# Antibody edits against a fungal 4-oxalocrotonate tautomerase

The site on this 4-oxalocrotonate tautomerase protein from leotiomyceta is largely helical, with acidic and basic side chains crowded beside a small hydrophobic patch. An antibody Fv must cover nonpolar surface here without burying charges that lack a partner. All structures, and all verdicts on whether binding gains, loses or holds, come from computation rather than measurement.

Target: MPIWSFKYSRDALSEPDKVDLAKDITQLYTSVGLPAFYVNVQFFEMGPTDMLVGGESRSNFVNLSIVHIARTFKTETDRSDFLKKVDLILERFRNKGLDWEYFVVETLRQQWKINGMYPPLASSDEEKEWARLNRPVEHNRAHLPPLL

Starting Fv: VH: DVQLQESGPSLVKPSQTLSLTCSVTGDSIIFNSWSWIRKFPGNRLEYMGYVTVFGSTSYNPSLKSRISITRDTSKNQYYLDLNSVTTEDTATYYCANRDLDYWGQGTLVTVSA VL: DIVLTQSPATLSVTPGNSVSLSCRASQSVKKALHWYQQKSHESPRLLIKYSSRRASGIPSRFRGRGRGTRFRLSINSVETEDFGMYFCQQDRNTPFTFGGGTKLEIK

Here is the predicted structure of the unmutated complex.
Amino acid sequence: MPIWSFKYSRDALSEPDKVDLAKDITQLYTSVGLPAFYVNVQFFEMGPTDMLVGGESRSNFVNLSIVHIARTFKTETDRSDFLKKVDLILERFRNKGLDWEYFVVETLRQQWKINGMYPPLASSDEEKEWARLNRPVEHNRAHLPPLL
Amino acid sequence: DVQLQESGPSLVKPSQTLSLTCSVTGDSIIFNSWSWIRKFPGNRLEYMGYVTVFGSTSYNPSLKSRISITRDTSKNQYYLDLNSVTTEDTATYYCANRDLDYWGQGTLVTVSA
Amino acid sequence: DIVLTQSPATLSVTPGNSVSLSCRASQSVKKALHWYQQKSHESPRLLIKYSSRRASGIPSRFRGRGRGTRFRLSINSVETEDFGMYFCQQDRNTPFTFGGGTKLEIK
Repeated sequence: MPIWSFKYSRDALSEPDKVDLAKDITQLYTSVGLPAFYVNVQFFEMGPTDMLVGGESRSNFVNLSIVHIARTFKTETDRSDFLKKVDLILERFRNKGLDWEYFVVETLRQQWKINGMYPPLASSDEEKEWARLNRPVEHNRAHLPPLL
Repeated sequence: DVQLQESGPSLVKPSQTLSLTCSVTGDSIIFNSWSWIRKFPGNRLEYMGYVTVFGSTSYNPSLKSRISITRDTSKNQYYLDLNSVTTEDTATYYCANRDLDYWGQGTLVTVSA
Repeated sequence: DIVLTQSPATLSVTPGNSVSLSCRASQSVKKALHWYQQKSHESPRLLIKYSSRRASGIPSRFRGRGRGTRFRLSINSVETEDFGMYFCQQDRNTPFTFGGGTKLEIK
């Protein structure tokens, strides 16, 4: 489950900017089979003293945290390909005169729940059903996905 | 430098589809969101819509289901299709990036019987 | 839709004098208000981004100010090359909209 949290300088991103980012970010993950509702995009407007960089207020900065729950990069090529796609999404900030920084955090599958359920294994038939319906489906709560 | 060039017919009959191409040179279109703007007789500008980096679209509600903006990254081109045109669609059509930093030269399209 | 109202519609000025153009928004656009110049037979050219930020290559005689609903473009010591149409544009909300324009012409 990807969570993208944007902390941005006041007025740096408009409402359409946020909607466009959320759509492109969602497509990044749905194109590889994730349910769209797994993709969580959050925006936090930062006042002049809410975000200080090098001890100074910034009017033109965006900090992005990307959390991948139950996802790791298996190869360097997979990681590099993902970062290239992130860079494509974020390139829009260059023409707006913004500086930006991002990083990726990976977390454990066994510490992830949706509506009190453990989500299905990646690429399983159950996950494909959740993707098709774009919502979680109640199932036997005794089913726990193994760690891979 | 990024350059944009519109191409397509200069005359379209009412009820037909107006189809335009924007050719982009100097950068890959995958790095931007791309738009169509038109200028009517009398100097009124209308922002028609745009397509985002991964293909999502935002259209002016005044154009509703008549407008489609698509792209072909292998040709470094993006397109406008405007269905069911009337004489009120006569305008100079511009391609540009979403934020309007770069504009094409414009192409006059006349809708006439 | 956010309506941008520009005034005056036409502004006649002798070169060397200074002018100020107005753009009023029907609701707040914060600082998401941009200014373009268009001369005859040319494409629009970006002058000012985000109310007050001059685009690259734009002379310092062009200055923008304002926020919310009221914006102004000032041109100090107008030069002959400055005559043409001026448009404000907002991208705070979709659909993005333009003002009706101000024609700057020689007196």

Heavy- and light-chain residues carry the prefixes H: and L:, and unprefixed residues belong to the target. Numbering runs sequentially along each chain. Each mutant is built on and compared with the working design, the best so far.

## The rim and the surface around P16

The first mutant is H:N32H/L:R92K. H:N32 hydrogen-bonds to N95, while L:R92 only grazes S14, E15 and P16. Predicted binding is stronger, and both edits enter the working design. The histidine makes no steady target contact and the lysine is as peripheral as the arginine, so the contacts do not explain the gain.

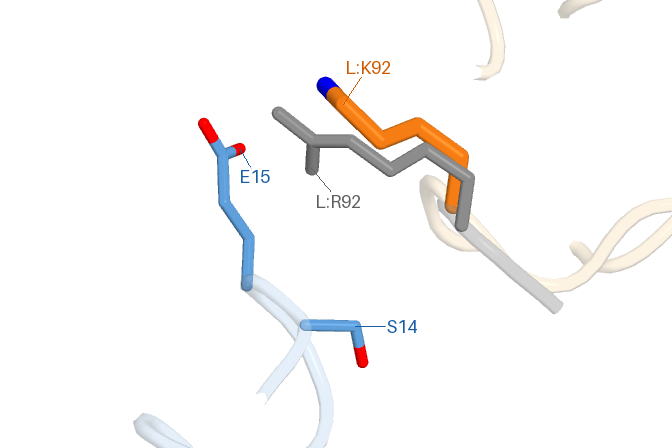
L:R92K near S14 and E15, with the old side chain in gray, the new one in orange and target residues in blue. Here and below, any dashes link polar atoms that lie close in one sampled model; the text follows the consensus of the predictions, so the two can differ.

In H:S56V/L:F96Y, the serine being replaced lies against K23 and the phenylalanine against P16. Predicted binding is about the same, and neither edit is kept. H:V56 reaches Q27 as well as K23, and L:Y96 still meets P16. The pose shifts, adding contacts that include H:V53 with R92, but separating H:I30 and H:F31 from L88 and H:F54 from L28. These gains and losses may cancel.

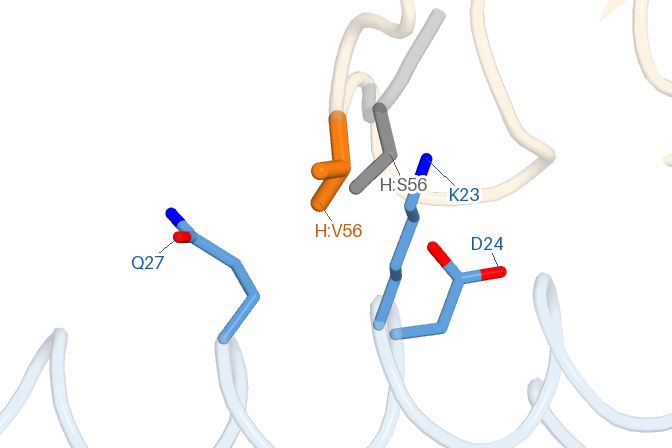
H:S56V with target residues K23, D24 and Q27.

H:Y50R/H:R98N changes two partners of D20. H:Y50 rests against it and hydrogen-bonds to it, while H:R98 forms salt bridges with D17 and D20 and sits near the like-charged K96. This mutant has much weaker predicted binding and is dropped. H:R50 makes its own salt bridge to D20, but H:N98 merely brushes D17, and L:T94 leaves P16. A positive charge at H:50 apparently cannot stand in for the original pair.

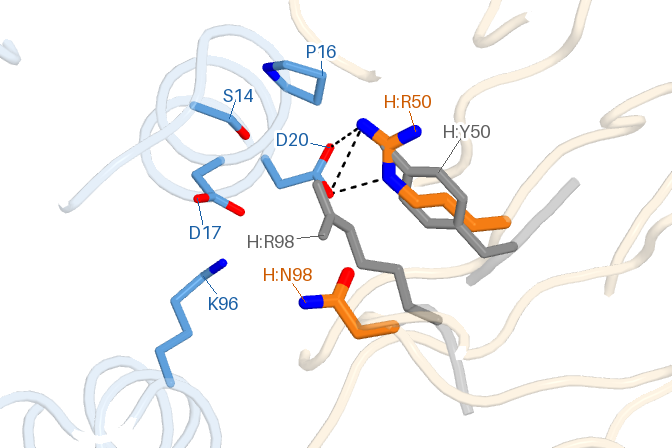
H:R98N and H:Y50R with S14, P16, D17, D20 and K96.

L:D91A/L:P95L/L:F96Y lies wholly in CDR-L3. L:D91 skims S14 and P16, L:P95 has no steady target contact, and L:F96 presses on P16. The result is stronger predicted binding, and all three edits are carried forward.

The new side chains touch little, with L:A91 and L:Y96 only grazing P16. Elsewhere, H:Y50 gains a hydrogen bond to K23 and the H:V53 backbone gains one to D24. Against this, H:R98 loses its bridge to D17, H:D99 comes close to that acid, and L:Y50 loses its bond to K96. Removing a carboxylate near an acidic stretch may help, as may reshaping the loop, but no single edit can be credited.

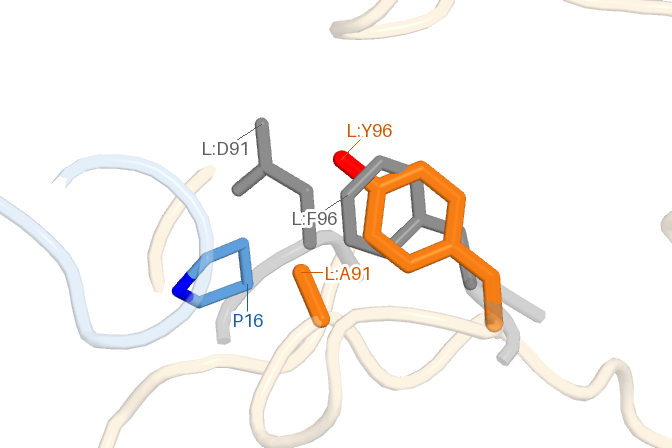
L:D91A and L:F96Y beside P16.

## CDR-H3 and the charged residues

H:S58G/H:D99L replaces a serine that just reaches K23 and an aspartate that pairs with K96 while lying close to D17. Predicted binding is far weaker, so the mutant is set aside. No reliable pose emerges from which to read contacts. Leucine cannot pair with K96, a loss that may outweigh any relief of repulsion from D17, though glycine could also loosen CDR-H2.

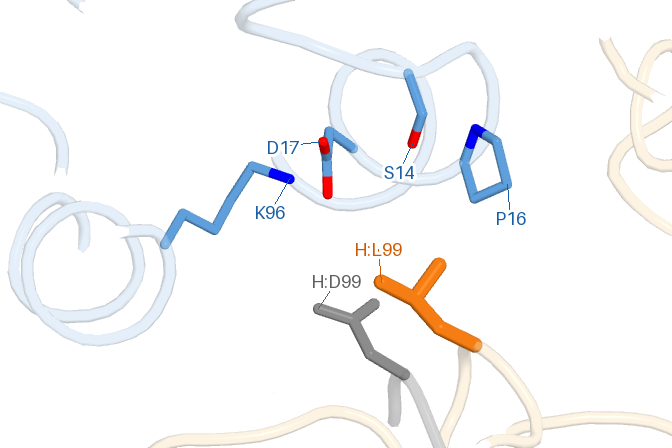
H:D99L with S14, P16, D17 and K96.

Next comes H:F31K/H:R98W/L:A91I. H:F31 lies on L88 and E91, H:R98 bridges to D20, and L:A91 skims P16. Predicted binding weakens, and the working design stays as it is. H:K31 retains E91 but not L88. H:W98 covers P16 and D20 and hydrogen-bonds to D17, while L:I91 remains marginal. H:Y50 also loses its hold on D20 and K23. The tryptophan's added surface probably cannot repay the combined loss of polar pairing and L88 packing.

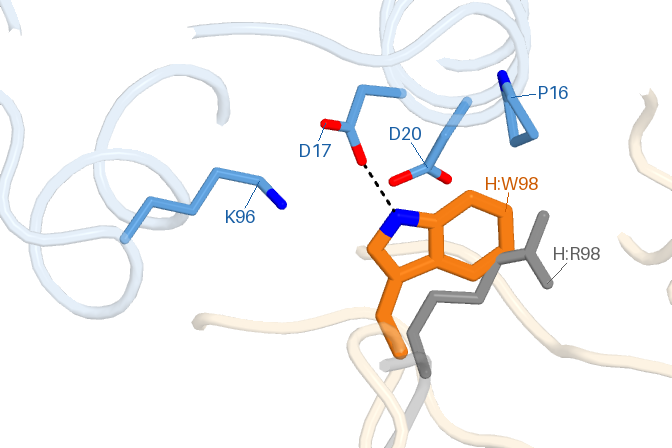
H:R98W with P16, D17, D20 and K96.

H:R98N/L:T94Y alters the arginine paired with D20 and the threonine that sits against P16 and V19. The pair makes predicted binding much weaker and is not retained. The complex cannot be modelled with confidence. Asparagine is short and uncharged, so losing the salt bridge is a likely cause, although tyrosine may also be too bulky for the threonine's place.

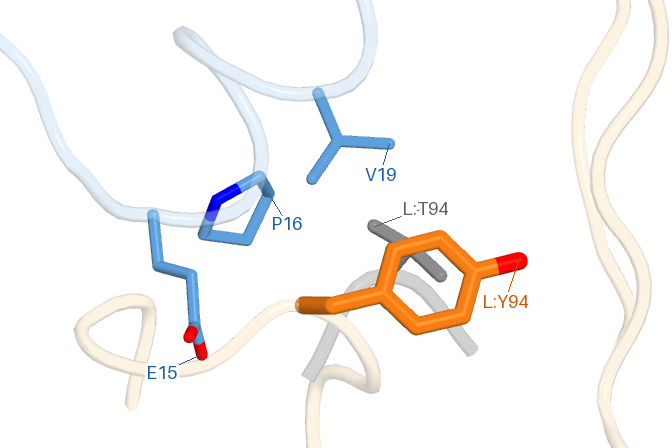
L:T94Y with E15, P16 and V19.

## The L88 patch and its borders

In H:F54Y/L:K31S, the lysine has no steady target contact. The phenylalanine nestles among D24, Q27, L28, K85, L88 and I89, with its backbone hydrogen-bonded to D24. Predicted binding holds steady, and the edits are not adopted. H:Y54 keeps most of that packing, giving up L28 while hydrogen-bonding to the K85 backbone, and L:S31 stays clear of the target. The preserved aromatic ring probably explains the tolerance.

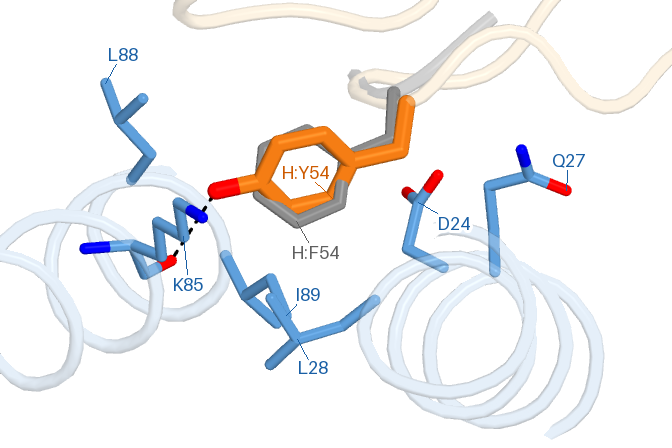
H:F54Y among D24, Q27, L28, K85, L88 and I89.

H:I30Q/L:K92R replaces an isoleucine resting on L88 and reverts the lysine, which by now forms a salt bridge with E15. There is no appreciable change in predicted binding, and the working design stands. H:Q30 still lies against L88, whereas L:R92 only brushes E15 and P16. Unless the edits offset each other, neither the isoleucine nor this peripheral salt bridge seems essential.

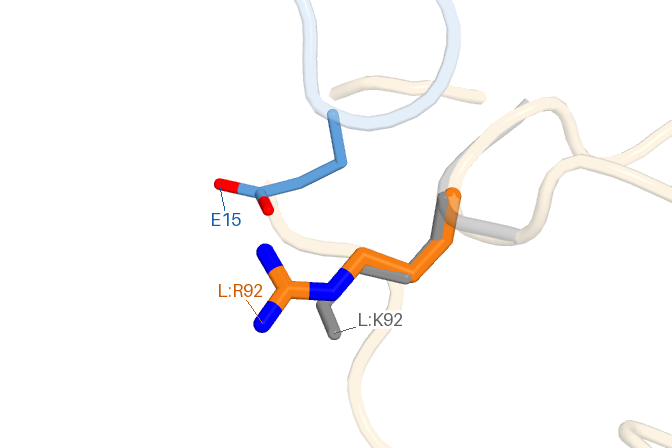
L:K92R beside E15.

H:F54N/H:T57E/L:K30N changes the ring in the hydrophobic patch, a threonine at the edge of K23, and a lysine now without steady contact. Predicted binding becomes far weaker, and the edits are discarded. H:N54 touches only D24, and both H:I30 and H:F31 come off L88. New hydrogen bonds, from the H:E57 backbone to K23 and from H:S56 to D24 and Q27, do not compensate. Given that tyrosine is tolerated at H:54, loss of the ring is the likeliest cause.

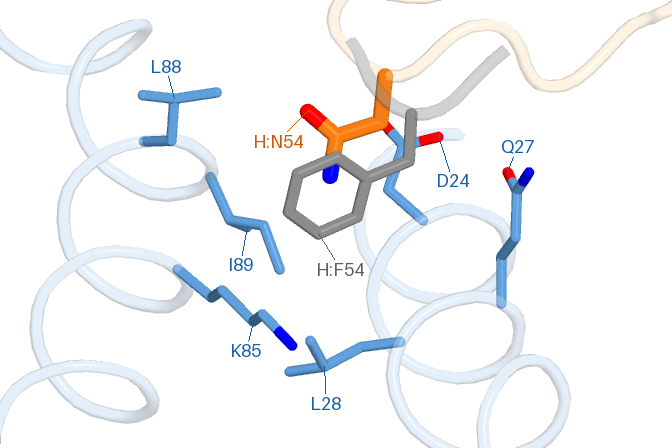
H:F54N with D24, Q27, L28, K85, L88 and I89.

H:F31W/H:Y50E involves two other aromatics. H:F31 contacts L88 and E91, and H:Y50 lies on D20 while hydrogen-bonding to both D20 and K23. Much weaker predicted binding follows, and neither edit is taken up. The model gives no dependable pose. Glutamate would put a negative charge beside D20, and the larger ring might crowd L88, but the two effects cannot be separated.

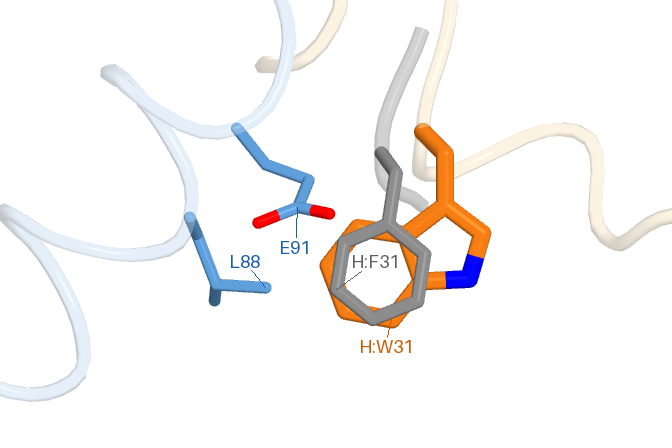
H:F31W near L88 and E91.

## The loops facing P16 to Q27

H:R98S/H:D101Y/L:Y96H replaces the arginine bridging to D20, an aspartate with no steady target contact, and a tyrosine grazing P16. Predicted binding is much weaker, so the working design is retained. The mutant's placement on the target is uncertain. Serine cannot supply the salt bridge, which fits the other H:R98 replacements, although each of those also has companion edits.

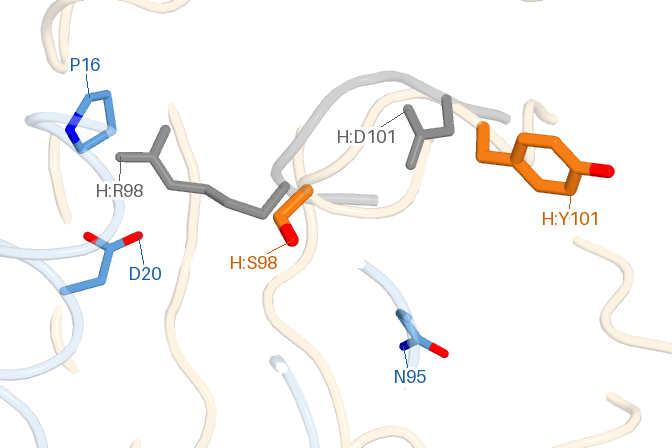
H:R98S and H:D101Y with P16, D20 and N95.

In H:G55Y/H:S56D, the original glycine just touches D24 and the serine lies against K23. The mutant shows far weaker predicted binding and is dropped. With no trustworthy pose, any explanation is tentative. Glycine may permit a backbone turn that tyrosine resists, and aspartate, though it could attract K23, would also lie near D24.

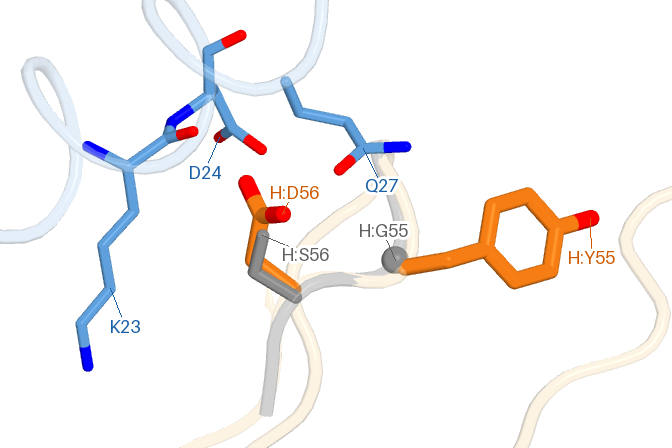
H:S56D and H:G55Y laid onto the working design's pose, with K23, D24 and Q27.

H:S56V/L:N93Q revisits the serine on K23 and changes an asparagine that skims P16. Here predicted binding is stronger, and both edits join the working design. H:V56 spans K23 and Q27, plausibly resting on their aliphatic portions, while L:Q93 remains marginal. Valine makes the visible difference, but its earlier pairing with L:F96Y was neutral, so the gain may depend on the glutamine or the revised CDR-L3.

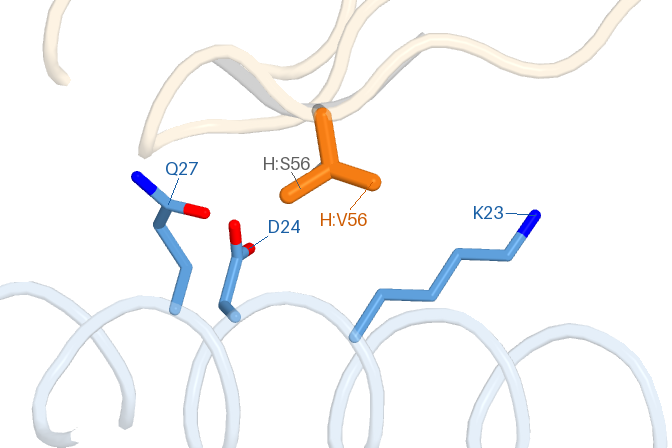
H:S56V against K23, D24 and Q27.

H:D101E/L:V29I alters two residues without steady target contacts. Predicted binding is essentially unchanged, and the edits are left out. Neither new side chain engages the target, as might be expected of conservative changes away from the contact surface.

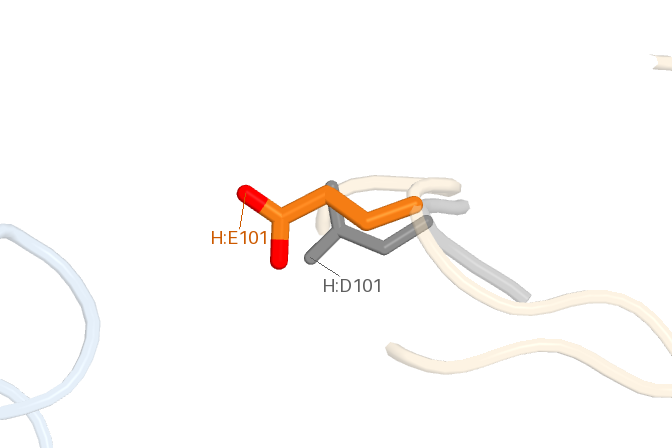
H:D101E, with no target residue close enough to be drawn.

## The whole interface

The best design combines H:N32H/H:S56V with L:D91A/L:R92K/L:N93Q/L:P95L/L:F96Y. Its predicted binding is far stronger than that of the starting Fv, and its interface is modelled with confidence.

Final Fv: VH: DVQLQESGPSLVKPSQTLSLTCSVTGDSIIFHSWSWIRKFPGNRLEYMGYVTVFGVTSYNPSLKSRISITRDTSKNQYYLDLNSVTTEDTATYYCANRDLDYWGQGTLVTVSA VL: DIVLTQSPATLSVTPGNSVSLSCRASQSVKKALHWYQQKSHESPRLLIKYSSRRASGIPSRFRGRGRGTRFRLSINSVETEDFGMYFCQQAKQTLYTFGGGTKLEIK

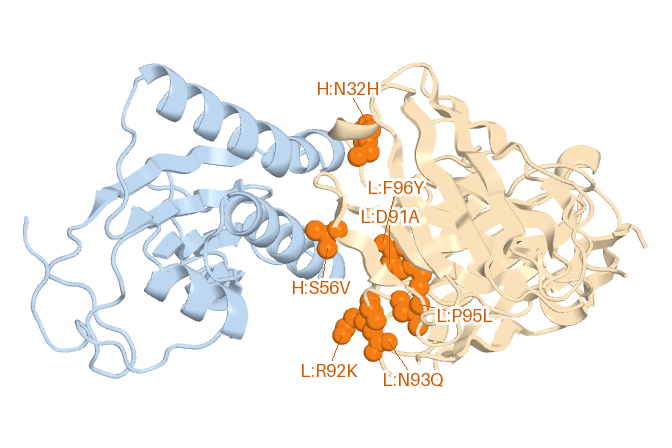
The final complex, with the target in pale blue, the binder in pale orange and side chains that differ from the start as orange spheres.

The predictions favor an aromatic ring at H:54, phenylalanine or tyrosine, in the patch around L88 and I89, with H:F31 and H:V53 also covering L88. Across the charged surface they favor arginine at H:98 for D20, tyrosine at H:50 for D20 and K23, and aspartate at H:99 for K96. CDR-H2 does best with hydrogen bonds to D24, glycine at H:55 and a small, uncharged side chain such as valine at H:56. In CDR-L3, the best design has alanine at L:91 and a compact threonine at L:94 against P16 and V19.

Because the edits come in groups, these preferences are inferences. The predictions argue against shrinking the H:54 ring to a small polar group, removing the charges at H:98 or H:99, adding bulk at H:55 or L:94, and placing new acids beside D20 or D24.